A tyrosine on a loop of the target, a YdhG-like domain-containing protein from Chryseobacterium, lay at the centre of this site, surrounded by residues of a 115-residue nanobody. The structures described here, and the ranking of each variant against its parent (the best design so far), were computed rather than measured.

Target sequence: MENTFKNIDDYILLFPINVQKRFIGLRKAIHSQVPNLEEYISYQMPAFKYKGKPLVYFAGYKKHIGFYPGAEGIKNFEKDFEERNYKFSKGAVQFPIDEDIPLDLVNKIVAFRITEIEQKKS

Starting nanobody: QLQLVESGGGLVQAGGSMRLSCAASRNIADMLVGWHRQAPGKQRELVAKIGDGITSYADSVKGRFTISRDNTKNTVYLQMNSLKVEDTAVYYCAALDFYLLRDYWGQGTQVTVSS

Computed backbone of the complex, before any changes:
Amino acid sequence: MENTFKNIDDYILLFPINVQKRFIGLRKAIHSQVPNLEEYISYQMPAFKYKGKPLVYFAGYKKHIGFYPGAEGIKNFEKDFEERNYKFSKGAVQFPIDEDIPLDLVNKIVAFRITEIEQKKS
Amino acid sequence: QLQLVESGGGLVQAGGSMRLSCAASRNIADMLVGWHRQAPGKQRELVAKIGDGITSYADSVKGRFTISRDNTKNTVYLQMNSLKVEDTAVYYCAALDFYLLRDYWGQGTQVTVSS
């Protein structure tokens, strides 16, 4: 039977226990910034909306966790990524899958993205 | 504005092969591109994706389907081998721009696999 992900709980369960704990921490850090974030699955990736707008995505891969906070969520934290030797691009940063996620940094990035969404009117 | 146009669908015998193309109206090299499918009576599901240095596949197609990209033609392909009747669906090309966190969808192309 083909496995179709309905939610982030189902997604997380597909990984080894140590990776599951990291995803649970990451999910909690994202939610801690504001109430009422909407969770969904898009491109088979955990995704979050704030006030109807995409906030962040994350995904687990063989050797890294991809974190996708949008262009400004990367640009404004490049020094932090460089100091930790994370690989990053215009819209993505890679956390090594066998290391703890930098939850304090994630908090700062998500808080920045929330402010960005609140300051930009659609 | 980004337009995505799928082509290459049609009728094929089980065990056969088919290649779908997704032509983009502009450069999509920095985007996550996915092929999704929707079979009759089923929810739409991601079949394969390419982007951010990664390719990945749904378990049901792993080893049979290959996603690839030709950035000089702004085109993404889905090579489908060893086709099964269960692969019958409308296949959609979609692109996610991680820079803008914005999503674009094609119109879909029908793939029908006969026994």

Numbering runs sequentially along each chain, with no antibody scheme. The central tyrosine, target Tyr43, touched binder Leu32 in CDR1, framework His36 and Leu46, Lys49 in CDR2, and several CDR3 residues. Further along CDR3, Phe98, Tyr99 and Leu101 covered the neighbouring surface around target Tyr57 and Tyr68.

In the first trial, Phe98Asp decreased the binder's predicted affinity. The phenyl ring had rested against target Met45, Tyr68 and Gly91; aspartate lost the methionine, and binder Leu32 moved from target Tyr43 to Tyr68. A carboxylate was probably costly to bury on this largely nonpolar patch.

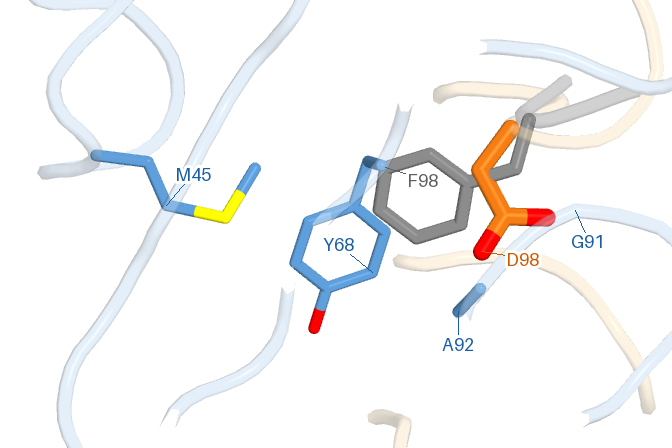
Phe98Asp beside target Met45, Tyr68 and Gly91, with the old side chain gray, the new one orange and target residues blue. Here and below, any dashes link polar atoms that lie close in one sampled model; some don't hold up in repeat predictions, and the text doesn't count them.

Following Gly34Trp+Ala94Met, the modelled complex showed greatly impaired binding. Binder Gly34 in CDR1 had grazed target Tyr43, and Ala94 in CDR3 had packed against it. The variant could not be placed reliably, perhaps because the larger side chains crowded the space the tyrosine occupied.

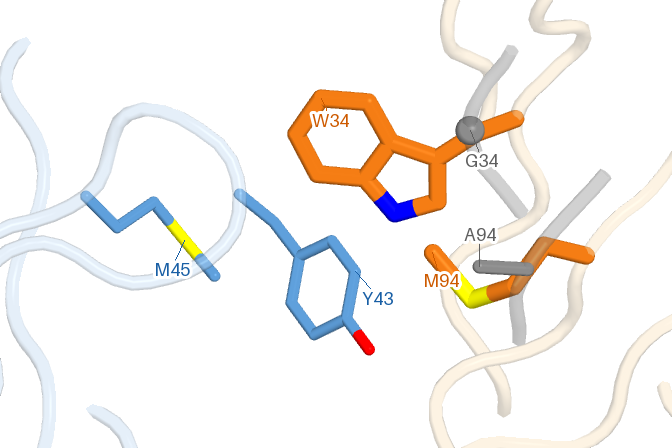
Gly34Trp+Ala94Met with target Tyr43 and Met45.

The next trial evaluated Ala95Asp+Tyr99Phe, which was predicted to bind far more weakly than the parent. These CDR3 residues had made backbone hydrogen bonds to target Tyr43 and Ala71, respectively. Such bonds can survive a change of side chain, and with no dependable structure the cause remained unclear.

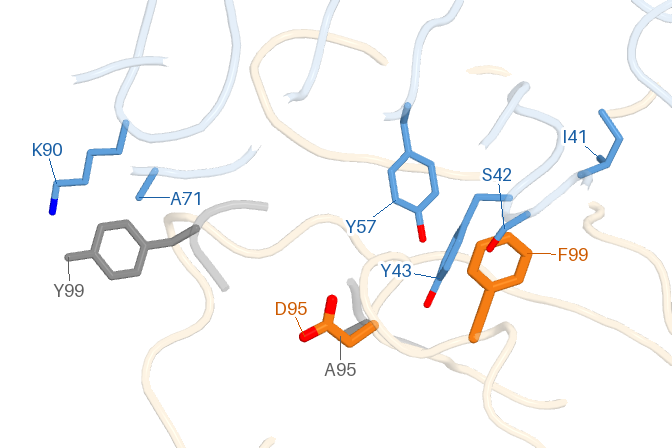
Ala95Asp+Tyr99Phe laid onto the parent's pose, near target Tyr43, Ala71 and Lys90.

For predicted binding, Asp52Tyr+Phe98Gln+Leu101Asp+Asp103Trp was severely detrimental. Binder Asp52 had hydrogen-bonded to target Tyr68, and binder Asp103 had touched target Tyr43. No clear binding mode emerged. Making the hydrophobic contacts at 98 and 101 polar was a plausible cause, though no substitution was isolated.

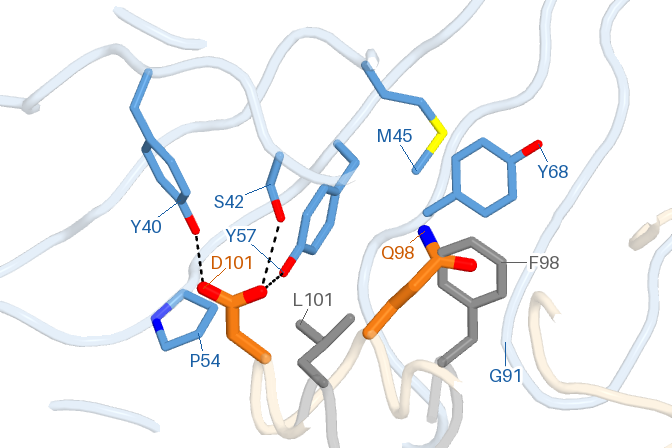
Leu101Asp and Phe98Gln with target Met45, Pro54, Tyr57 and Tyr68.

Phe98Ile+Tyr99Ala was favorable for computed binding, and this variant became the parent. Isoleucine kept target Tyr68 and Gly91 but gave up Met45. Alanine stopped packing against target Ala71, yet retained the backbone hydrogen bond to it and the contact with Lys90. The ring at 99 therefore seemed dispensable, although the contacts did not explain the gain.

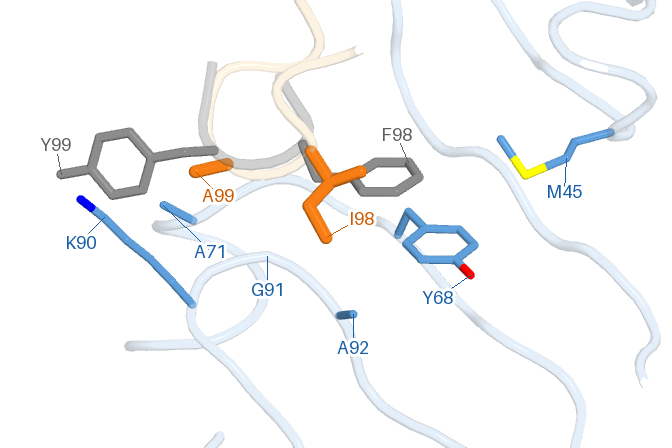
Phe98Ile+Tyr99Ala with target Met45, Tyr68, Ala71 and Lys90.

Within the new parent, Lys49Tyr+Ile98Leu+Ala99Trp+Asp103Lys decreased the expected affinity. Binder Lys49 had donated hydrogen bonds to target Tyr61 and the Tyr43 backbone; tyrosine bonded to target Gln44 instead. The pose shifted, and binder Asp52 lost target Tyr68. New contacts, including Leu98 with target Met45 and Lys103 with target Ser42, apparently did not compensate.

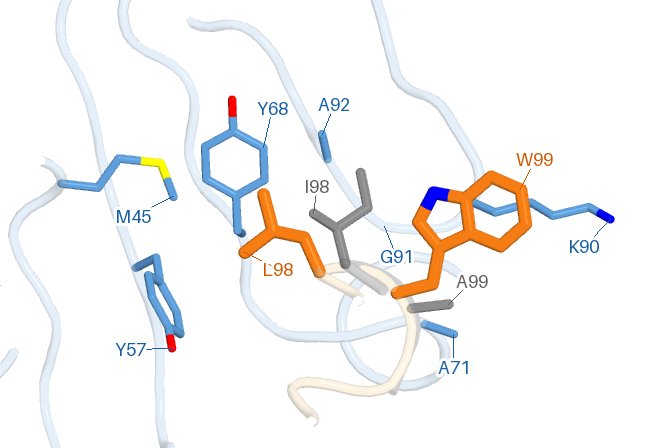
Ile98Leu and Ala99Trp with target Met45, Tyr57, Tyr68 and Lys90.

Following Ala94Ile+Ala99Gly, predicted binding was impaired. Ile94 added a backbone hydrogen bond to target Tyr43, but binder Asp103 lost touch with that residue. Gly99 kept its backbone bond while losing target Lys90. Either crowding near the tyrosine or a more flexible CDR3 could have been responsible.

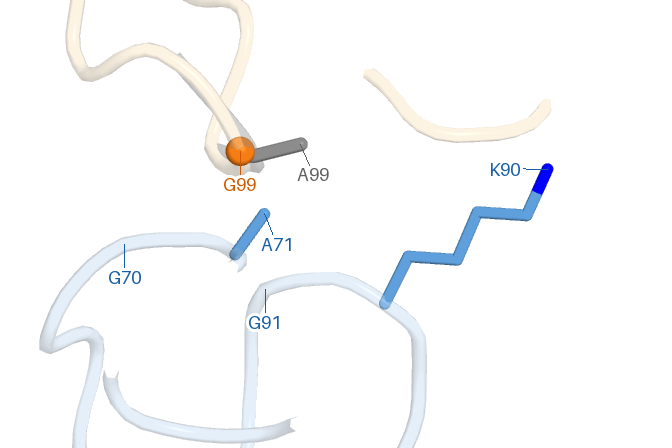
Ala99Gly with target Ala71 and Lys90.

When evaluated, Asp52Arg+Ala94Ile+Leu96Gly+Asp103Ser was computed to bind much more weakly than the parent, and gave no trustworthy pose. The altered CDR3 residues had all lined target Tyr43, with Leu96 also reaching target Tyr57. Removing that leucine or reversing the charge at 52 may have contributed.

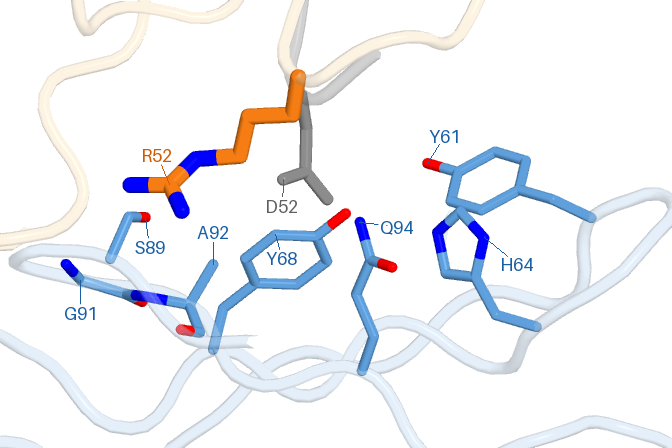
Asp52Arg laid onto the parent's pose, near target Tyr61, His64, Tyr68 and Gln94.

As far as modelled binding went, Ile98Leu was beneficial, and it was carried forward. Leucine touched the same target residues, Tyr68 and Gly91. Elsewhere, binder Leu32 regained target Tyr43, and binder Asp52 added hydrogen bonds to target His64 and Gln94. Moving the side-chain branch away from the backbone may have let the neighbouring loops settle better.

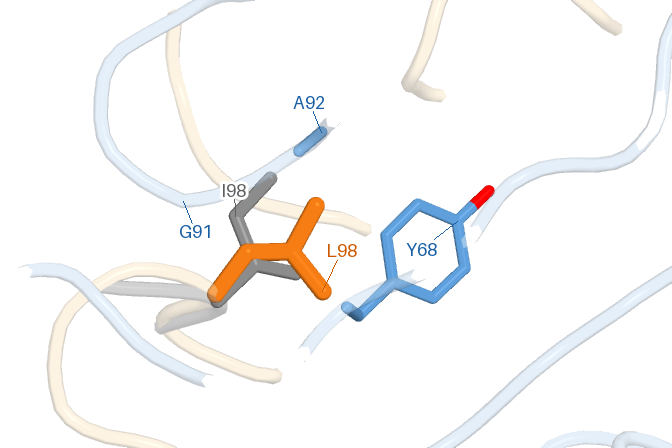
Ile98Leu with target Tyr68, Gly91 and Ala92.

Leu32Thr+Gly34Thr+Ala95Pro+Leu96Tyr was strongly unfavorable for predicted binding. Every one of these positions had bordered target Tyr43, and the variant found no well-defined placement. Changing their sizes while constraining the backbone with proline probably deformed the recess that held the ring.

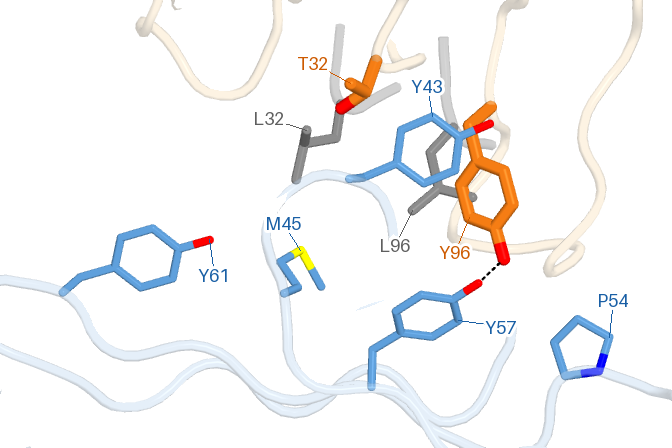
Leu96Tyr and Leu32Thr with target Tyr43, Met45 and Tyr57.

Within the binder, Met31Leu+Gly51His+Ser56Thr+Leu98Phe increased the predicted affinity, giving the next parent. The restored phenylalanine reached target Met45 and Tyr57 as well as Tyr68 and Gly91. In a shifted pose, binder Asp103 hydrogen-bonded to target Tyr43, while bonds to target Tyr61 and His64 were lost. His51 and Thr56 in CDR2 only brushed the target, and Leu31 made no lasting contact. Broader aromatic packing offered an explanation, but the trial did not isolate it.

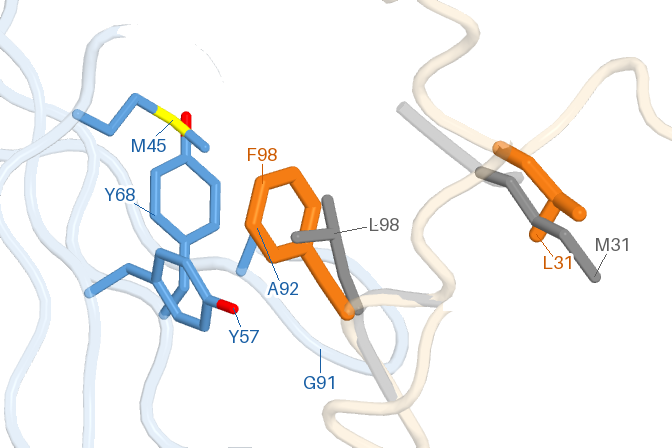
Leu98Phe and Met31Leu, with target Met45, Tyr57, Tyr68 and Gly91.

Following Ile54Asp+Leu101Lys, computed binding was greatly impaired. Asp54 in CDR2 still touched target Tyr61, though with a charged group in place of a hydrocarbon. Lys101 lost target Tyr57 and approached Arg113 on a target helix, where repulsion between positive charges probably added to the cost.

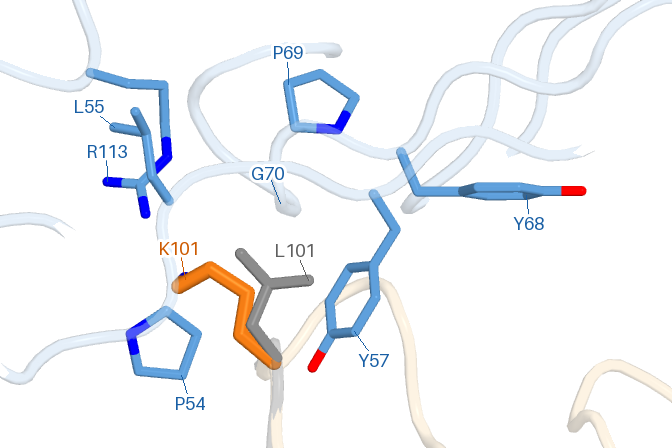
Leu101Lys with target Pro54, Tyr57, Gly70 and Arg113.

Leu101Phe was evaluated alone and was expected to bind far more weakly than the parent. The ring kept leucine's contacts with target Pro54, Tyr57 and Gly70 and added Pro69, while binder Leu32 lost target Met45. The contacts hardly explained so large a loss; the rigid ring may have fitted poorly.

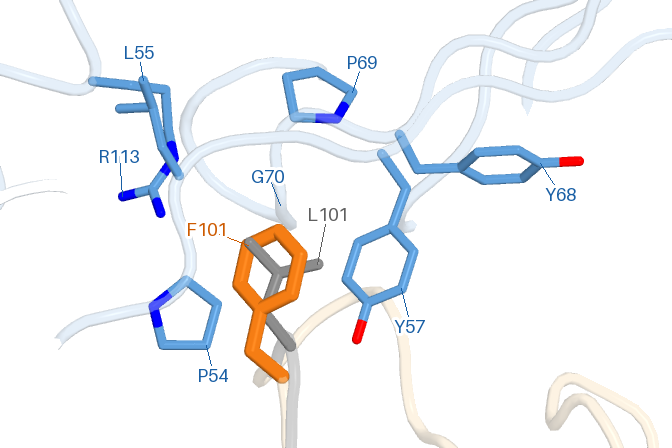
Leu101Phe with target Pro54, Tyr57, Pro69 and Gly70.

For predicted binding, Leu31Phe+Thr56Gly+Leu100Ala+Arg102Tyr was roughly neutral, and the parent was retained. Only Thr56 had made even glancing contact, with target Gln44, and none of the replacements engaged the target steadily. Their peripheral location probably accounted for the tolerance.

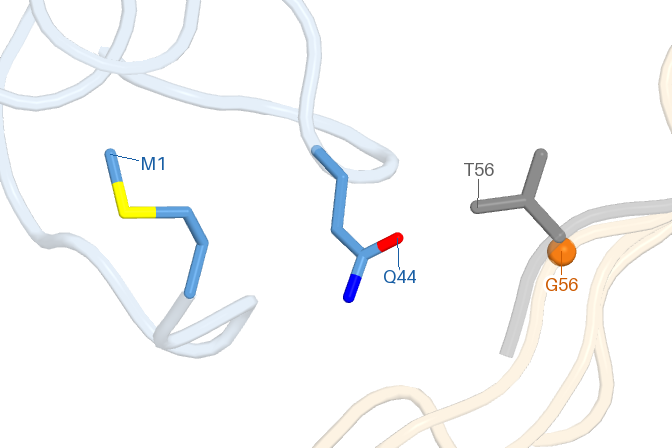
Thr56Gly with target Met1 and Gln44.

Tyr57Phe+Leu101Gly was unfavorable for modelled binding. The binder's own position 57 made no persistent contact before or after. Gly101, however, lost target Tyr57 and Gly70 and scarcely reached Pro54, so missing hydrophobic packing was the likelier cause.

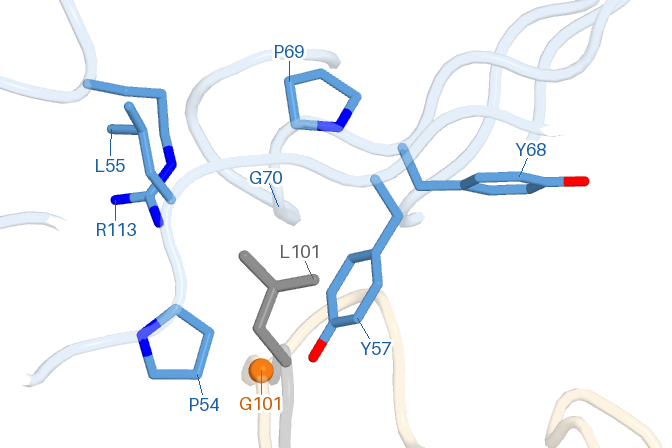
Leu101Gly with target Pro54, Tyr57 and Gly70.

Within CDR2, Lys49Trp+His51Val decreased the computed affinity. Tryptophan lay against target Gln44 and valine against target Tyr61, but lysine's hydrogen bond to the target Tyr43 backbone disappeared. As in the earlier variant containing Lys49Tyr, an aromatic ring seemed a poor replacement for a slender, flexible donor.

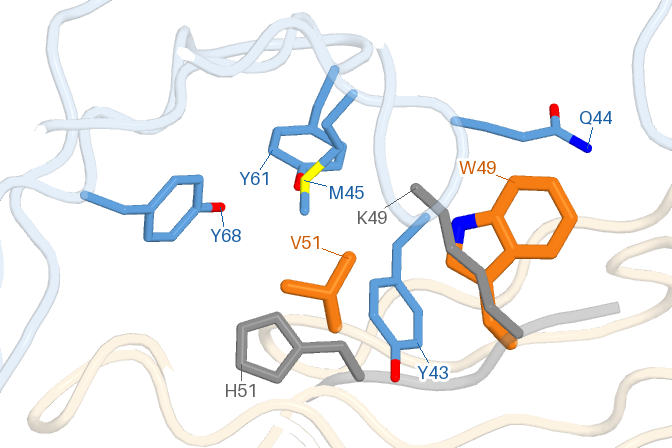
Lys49Trp+His51Val with target Tyr43, Gln44 and Tyr61.

Following Tyr57Phe+Leu96Ile+Phe98Thr+Ala99Val, the complex showed much poorer predicted binding. Ile96 and Val99 preserved their predecessors' contacts, and binder Phe57 stayed off the interface. Thr98 lost target Met45 and Tyr57, and binder Asp103 lost its hydrogen bond to target Tyr43. The smaller, polar residue at 98 may have mattered, as may the added β-branching along CDR3.

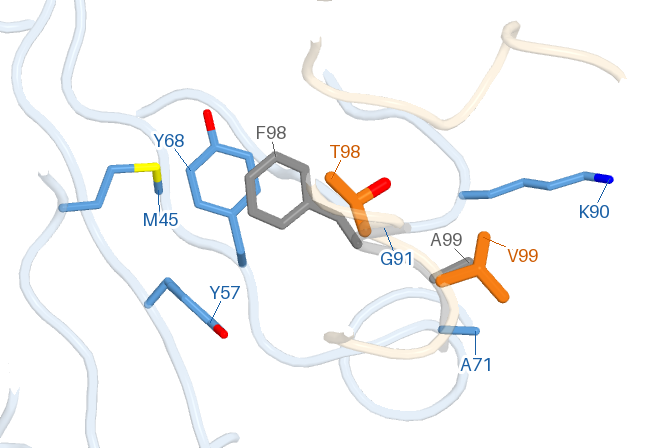
Phe98Thr and Ala99Val with target Met45, Tyr57, Tyr68, Ala71 and Lys90.

The best design overall came from the eleventh trial and ranked far above the start, with a confidently predicted interface. Since position 98 had returned to phenylalanine, its net substitutions were Met31Leu+Gly51His+Ser56Thr+Tyr99Ala.

Final nanobody: QLQLVESGGGLVQAGGSMRLSCAASRNIADLLVGWHRQAPGKQRELVAKIHDGITTYADSVKGRFTISRDNTKNTVYLQMNSLKVEDTAVYYCAALDFALLRDYWGQGTQVTVSS

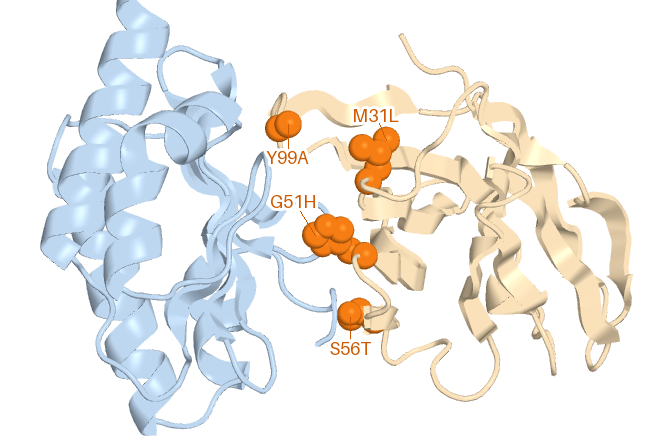
The final complex, with the target pale blue, the binder pale orange and side chains that differ from the start as orange spheres.

The predictions favored a binder that enclosed target Tyr43 with Leu32, His36, Leu46 and Leu96, kept positions 34 and 94 small, and offered hydrogen bonds from Lys49 and Asp103. They favored a sizeable hydrophobic residue at binder position 98, with phenylalanine in the best design spanning target Met45, Tyr57, Tyr68 and Gly91. Alanine sufficed at 99, where the backbone bonded to target Ala71, and leucine at 101 outranked every variant that replaced it. The changes to avoid, several tested only in combination, were extra bulk around the central tyrosine, an aromatic residue at 49, polar side chains at 98, and charge, a phenyl ring or glycine at 101.